# Shaping a minibinder for ApaG

The target is ApaG, a small protein from the bacterium Pseudomonas paraeruginosa. The site is a face of beta strands, bordered by loops and a short helix.

Target sequence: MSDTQHQVNVRVDTRYLPEQSAPEQNRFAFAYTVTIENRGEVSAQLLSRHWIITDGDGRTQEVRGAGVVGEQPLIAPGAQHTYTSGTVLATRVGSMRGSYQMLGSDGVAFDAAIPVFRLAVPGALH

Starting binder, 75 residues: QYYKKFSPEEADELIEFSKDVLEDAHKKVPDDKEIQELLKELREAQKLREKDEEAFQDALNDFKDKFLEYMMANP

Modelled complex:
């Protein structure tokens, strides 16, 4: 609210991938589609990502890397960027959270938060 | 890695989902050789579907492993 120039909203849709999973081997594959919307007043370039992935046993894994899907998109005010990626858990449920390292066209670096979201095999959270 | 015998419905679902993901990625990075090769492999697997079910299953299994690796490498 106090920083109207640098507002980036992140939402995530998830999908269990039964065809890439092997439950008898404790392998549960998921896709996640991330939508990154610039609600701020300056263009913002996504430089890198940071993921914290937590499985159902509480074990965490961190992932850091440049860009998303081979690019560092420059997202204009009011525009959005969407991409799909995947992960494998050793448990039927887990969560992901993190941030994107952004650079505004005004030269200001900031993080866009990725709010925590669940990964679950259908029925595992009932 | 992990071999799976796909039902027709399972094969349709994987093909449709992976094609949507790869075609979107291809639009974004048209010169990426890995994306180009994955799309080619998917097309070649589909050609086998009506001709040789065992070869189709083998090709689709190889593809599914490469596609998951692609997604995990480009988070």

The binder's opening loop lies near target Glu19, while its first and third helices rest against the strands. Each candidate adds mutations to the working design, the best so far, and is compared with it. All structures and binding effects here are computed predictions, not measurements.

## Y2E and E10Q

After Y2E and E10Q, does the binder hold ApaG more or less avidly? Apparently neither; predicted binding looks unchanged. In the opening loop, Glu2 trades tyrosine's hydrogen bond to target Glu24 for a meeting of like charges. In helix 1, Gln10 does the reverse with target Glu19. The effects may cancel, and neither mutation is kept.

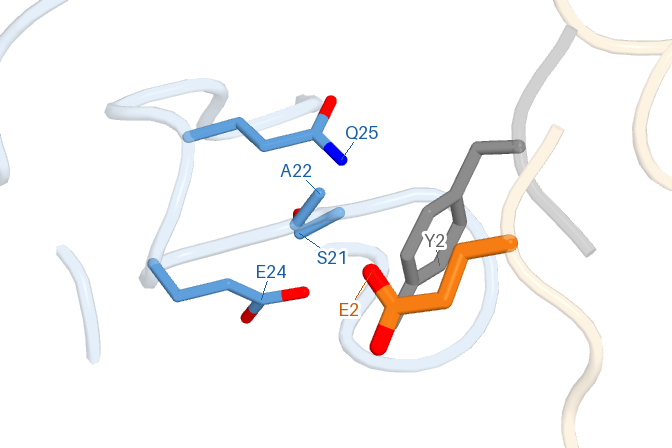
Y2E, with the old side chain gray, the new one orange, and target residues including Ala22 and Glu24 blue. Only one of the repeated predictions is pictured each time, with dashes for its possible hydrogen bonds; some don't hold up in repeat predictions, and the text doesn't count them.

## K28L

How does the K28L candidate bind compared with the working design? Far more weakly, by prediction. Lys28, in binder helix 1, lies against target Glu71 and His81 and hydrogen-bonds to the backbone of Thr82. With leucine, no reliable binding arrangement emerges, perhaps because it offers neither that bond nor a positive charge. Lysine stays.

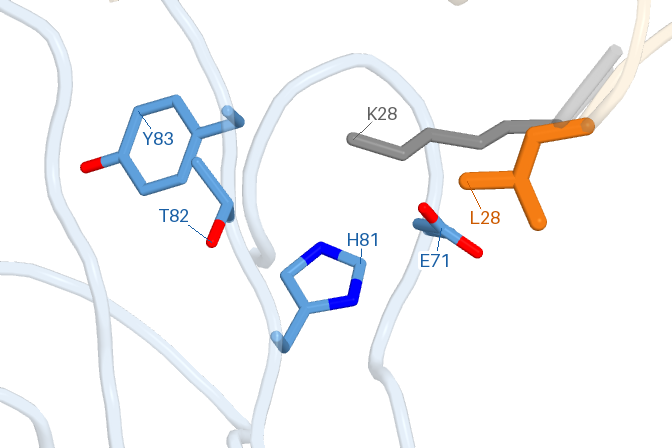
K28L laid onto the earlier pose, beside target Glu71, His81 and Thr82.

## P75R

How does P75R rate as a modification? Highly beneficial to predicted binding. The binder's terminal proline touches target Val63, and its backbone hydrogen-bonds to Arg49. Arginine keeps both contacts, reaches target Ile53 and Thr87, and hydrogen-bonds to Gln61. Its length and polar tip probably suit this stretch of strands. P75R joins the working design.

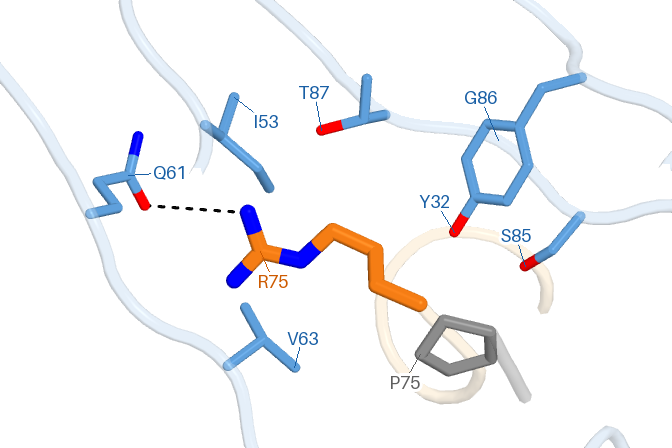
P75R among target Ile53, Gln61, Val63 and Thr87.

## F67E and M71E

How would F67E and M71E change the interaction? They are predicted to weaken it greatly. In binder helix 3, Phe67 grazes target Gln20, while Met71 covers target Ser85 and Gly86. The candidate cannot be placed with confidence and is dropped. Burying charge may be costly here, though neither mutation is isolated.

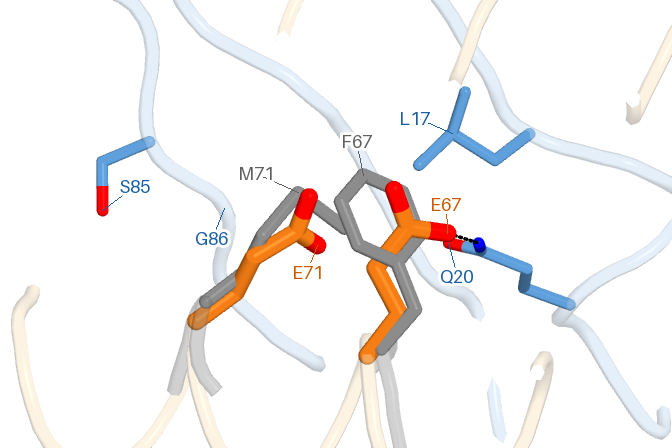
F67E and M71E near target Gln20, Ser85 and Gly86.

## R75E

Would R75E make a stronger or weaker binder? Weaker, the prediction says. Binder Glu75 still touches target Ile53, Val63 and Thr87, and exchanges the hydrogen bond to Gln61 for bonds to Ser85 and Thr87. These contacts do not readily explain the decline; negative charge may suit this spot less well. Arginine stays.

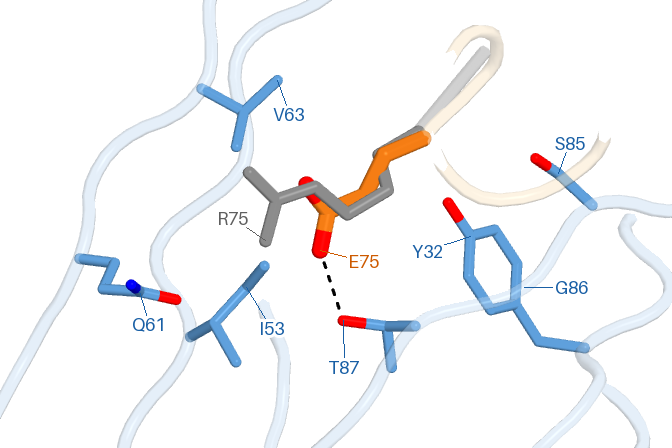
R75E near target Gln61, Ser85 and Thr87.

## Y2R and M71E

Is a candidate with Y2R and M71E at least as good as the working design? No, its predicted binding falls far short. Binder Tyr2 normally meets target Ser21 and Ala22, and binder Met71 meets target Ser85 and Gly86, but this candidate has no dependable placement. Both candidates carrying M71E fare badly, casting suspicion on it without proof.

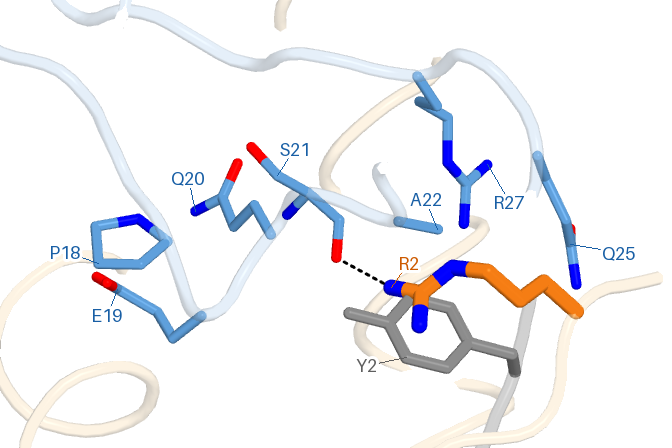
Y2R near target Ser21, Ala22 and Arg27.

## Y70W and R75Q

After Y70W and R75Q, is binding more or less avid? Apparently neither, as modelled, so the working design stands. In helix 3, Trp70 rests on target Val69, which tyrosine only brushes. Binder Gln75 retains contact with target Ile53 and Val63 and hydrogen-bonds to Thr87. Positive charge may be unnecessary at position 75, unless tryptophan masks its loss.

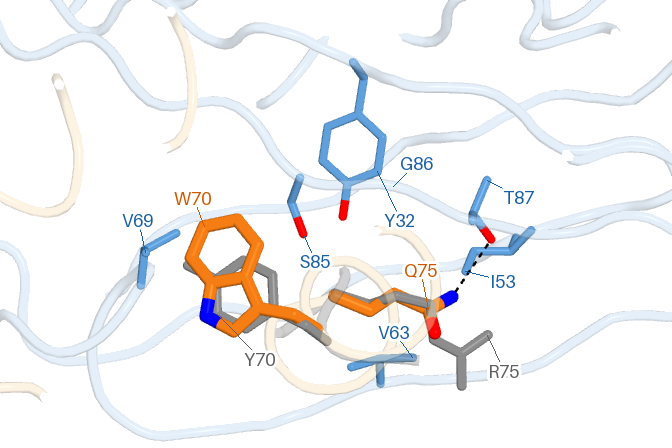
R75Q and Y70W with target Ile53, Val63, Val69 and Thr87.

## F17Q

How does the F17Q candidate compare? Its computed binding is much weaker. Phe17, in binder helix 1, nestles against target Arg15, Leu17 and Ala31, whereas glutamine merely skims the first two. This patch seems to need a broad nonpolar surface, so phenylalanine stays.

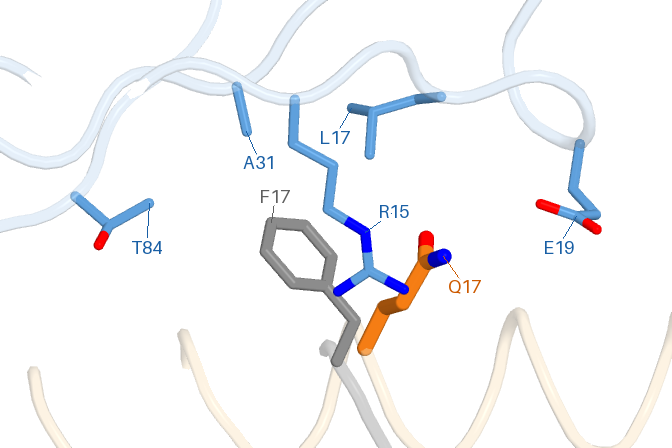
F17Q facing target Arg15, Leu17 and Ala31.

## M72W and R75Y

How do M72W and R75Y rate? Very harmful, according to the prediction. Met72, in binder helix 3, sits on target Thr87 and Val88, and binder Arg75 also touches Thr87. With both replaced, no convincing complex emerges. Rigid rings may fit poorly here, but either mutation could be responsible, and both are discarded.

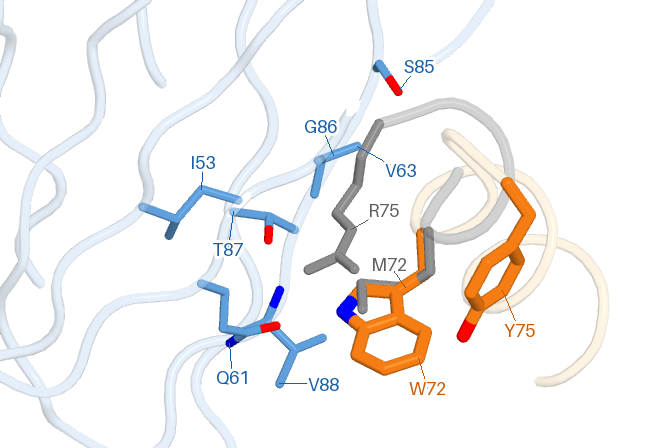
R75Y and M72W laid onto the earlier pose, near target Gln61, Thr87 and Val88.

## A25L and M72Y

How would A25L and M72Y alter the interaction? They are expected to weaken it, and neither is kept. Leu25, in binder helix 1, makes fuller contact with target Val69 than alanine does. Binder Tyr72 keeps methionine's partners, target Thr87 and Val88, but binder Arg75 loses Thr87. The ring may crowd its neighbor, though leucine could also contribute.

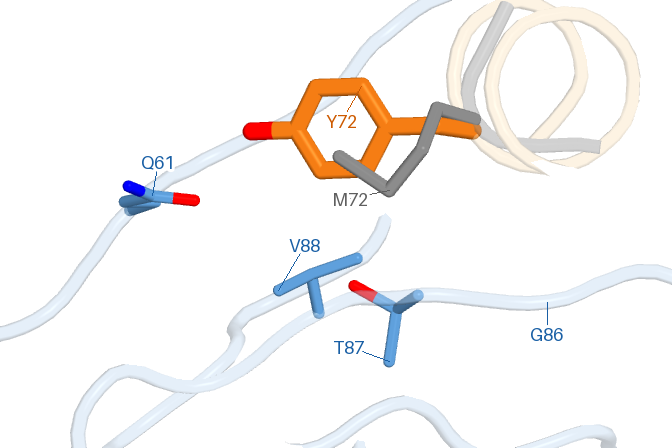
M72Y beside target Thr87 and Val88.

## Y70W

Would Y70W alone give a stronger or weaker binder? Neither; predicted binding is comparable, and tyrosine stays. The larger ring again settles on target Val69, without evident benefit. This suggests that the earlier binder Gln75 substitutes for arginine without help from tryptophan.

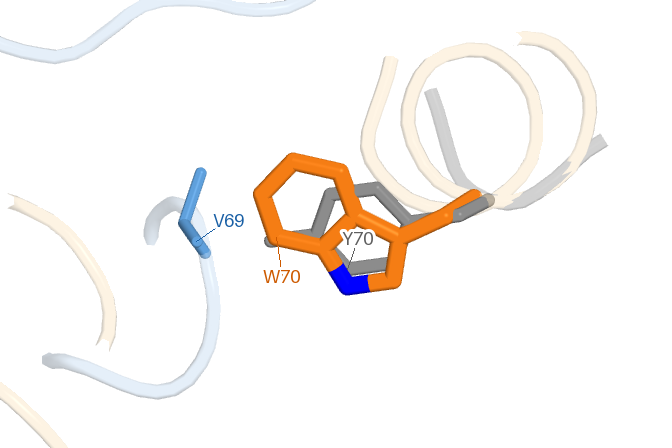
Y70W beside target Val69.

## E10D and K28A

Does a candidate with E10D and K28A at least match the working design? No, it falls short in predicted binding. Binder Asp10 keeps a negative charge near target Glu19. Binder Ala28 scarcely reaches target Glu71 and loses His81 and Thr82. Given the K28L result, losing lysine is the likelier cause.

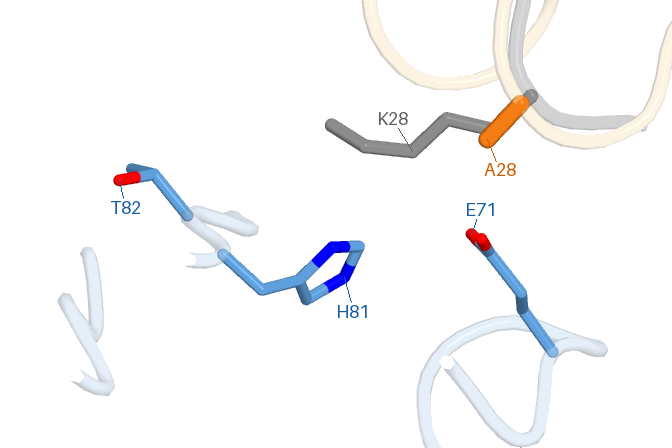
K28A facing target Glu71, His81 and Thr82.

## Y2P and K64R

After Y2P and K64R, does the binder hold on more or less avidly? More avidly, the modelling suggests. Binder Pro2 gives up target Ser21, keeps Ala22 and gains Gln25. In helix 3, Arg64 leans on target Gln20, replacing a backbone hydrogen bond. Binder Glu13 also exchanges its closeness to target Glu19 for a salt bridge with Arg15, which may help. Neither mutation earns separate credit, and both enter the working design.

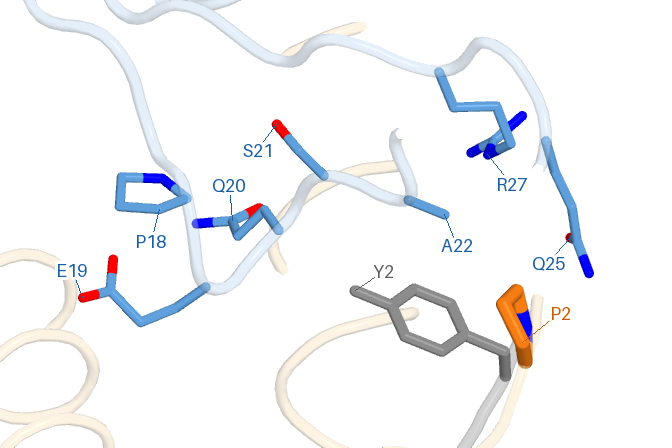
Y2P near target Ser21, Ala22 and Gln25.

## E10L and L42I

How does the candidate with E10L and L42I bind? Much as the working design does, by prediction, so neither is adopted. Binder Leu10 rests on target Pro18 and Glu19, where glutamate makes little contact. Position 42, in helix 2, has no steady target partner either way. Losing binder Glu13's salt bridge may offset the added packing.

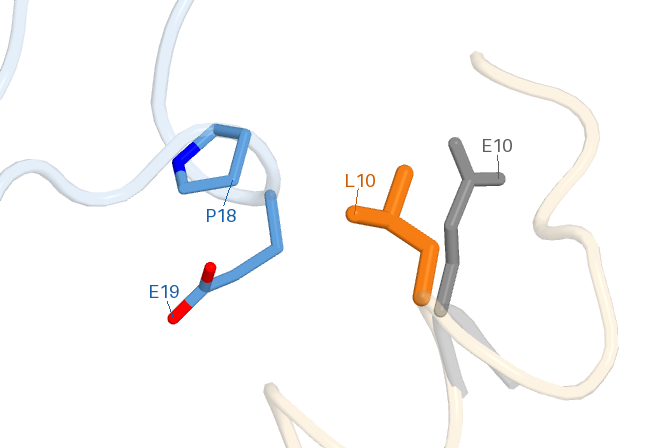
E10L beside target Pro18 and Glu19.

## F6A and E10Y

How do F6A and E10Y rate? Very harmful to predicted binding, and both are dropped. Binder Ala6 loses phenylalanine's contact with target Glu19. Although binder Tyr10 reaches target Pro18, the binder's Pro2 and Lys4 lose contacts. Phe6 may brace the opening loop, or tyrosine may displace it.

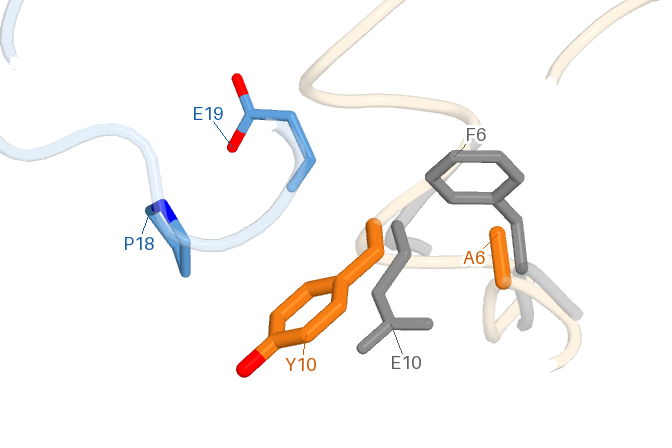
E10Y and F6A near target Pro18 and Glu19.

## Q1E and V29E

How would Q1E and V29E change the interaction? They would weaken it sharply, as computed, so neither is kept. Both binder loop positions originally make only glancing contact. Glu1 gains a salt bridge with target Arg27, but Glu29 brings a like charge near target Glu71, and binder Glu13 loses its salt bridge. Those costs plausibly outweigh the gain.

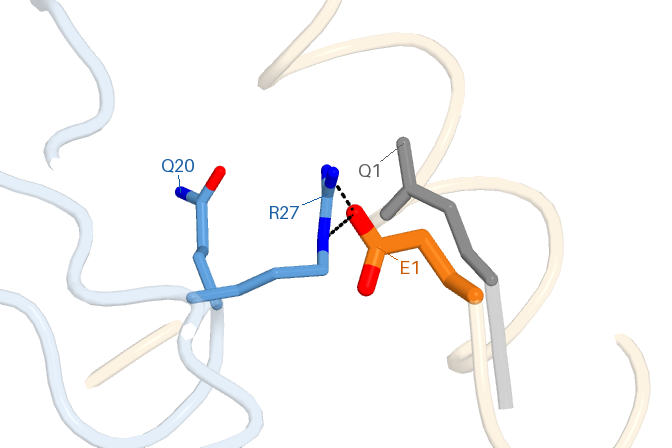
Q1E with target Gln20 and Arg27.

## What ApaG wants from a binder

The best design carries Y2P, K64R and P75R, and is predicted to bind far better than the starting binder, with a confidently modelled interface.

Final sequence: QPYKKFSPEEADELIEFSKDVLEDAHKKVPDDKEIQELLKELREAQKLREKDEEAFQDALNDFRDKFLEYMMANR

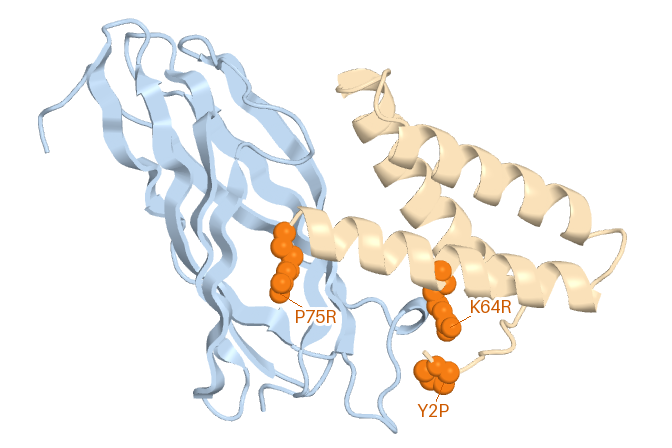
The whole final complex, with the target pale blue, the binder pale orange and the changed side chains as orange spheres.

The predictions favor a long polar side chain at binder position 75, reaching target Val63 and Thr87. Arginine serves, glutamine appears comparable, and glutamate does less well. In helix 1, they favor aromatic Phe17 against target Arg15, Leu17 and Ala31, and positively charged Lys28 beside target Glu71, His81 and Thr82.

In helix 3, flexible, nonpolar Met71 and Met72 appear to suit the target strand from Ser85 to Val88. Around the target's short helix, the predictions favor keeping binder Phe6 and Phe67 and combining Pro2 with Arg64. These preferences rest on paired mutations and are less certain.

The predictions discourage new acids facing target Glu71 or Ser85, bulky rings near target Thr87, and replacing binder Phe17 or Lys28. Extra packing alone, as on target Val69, brings no predicted gain.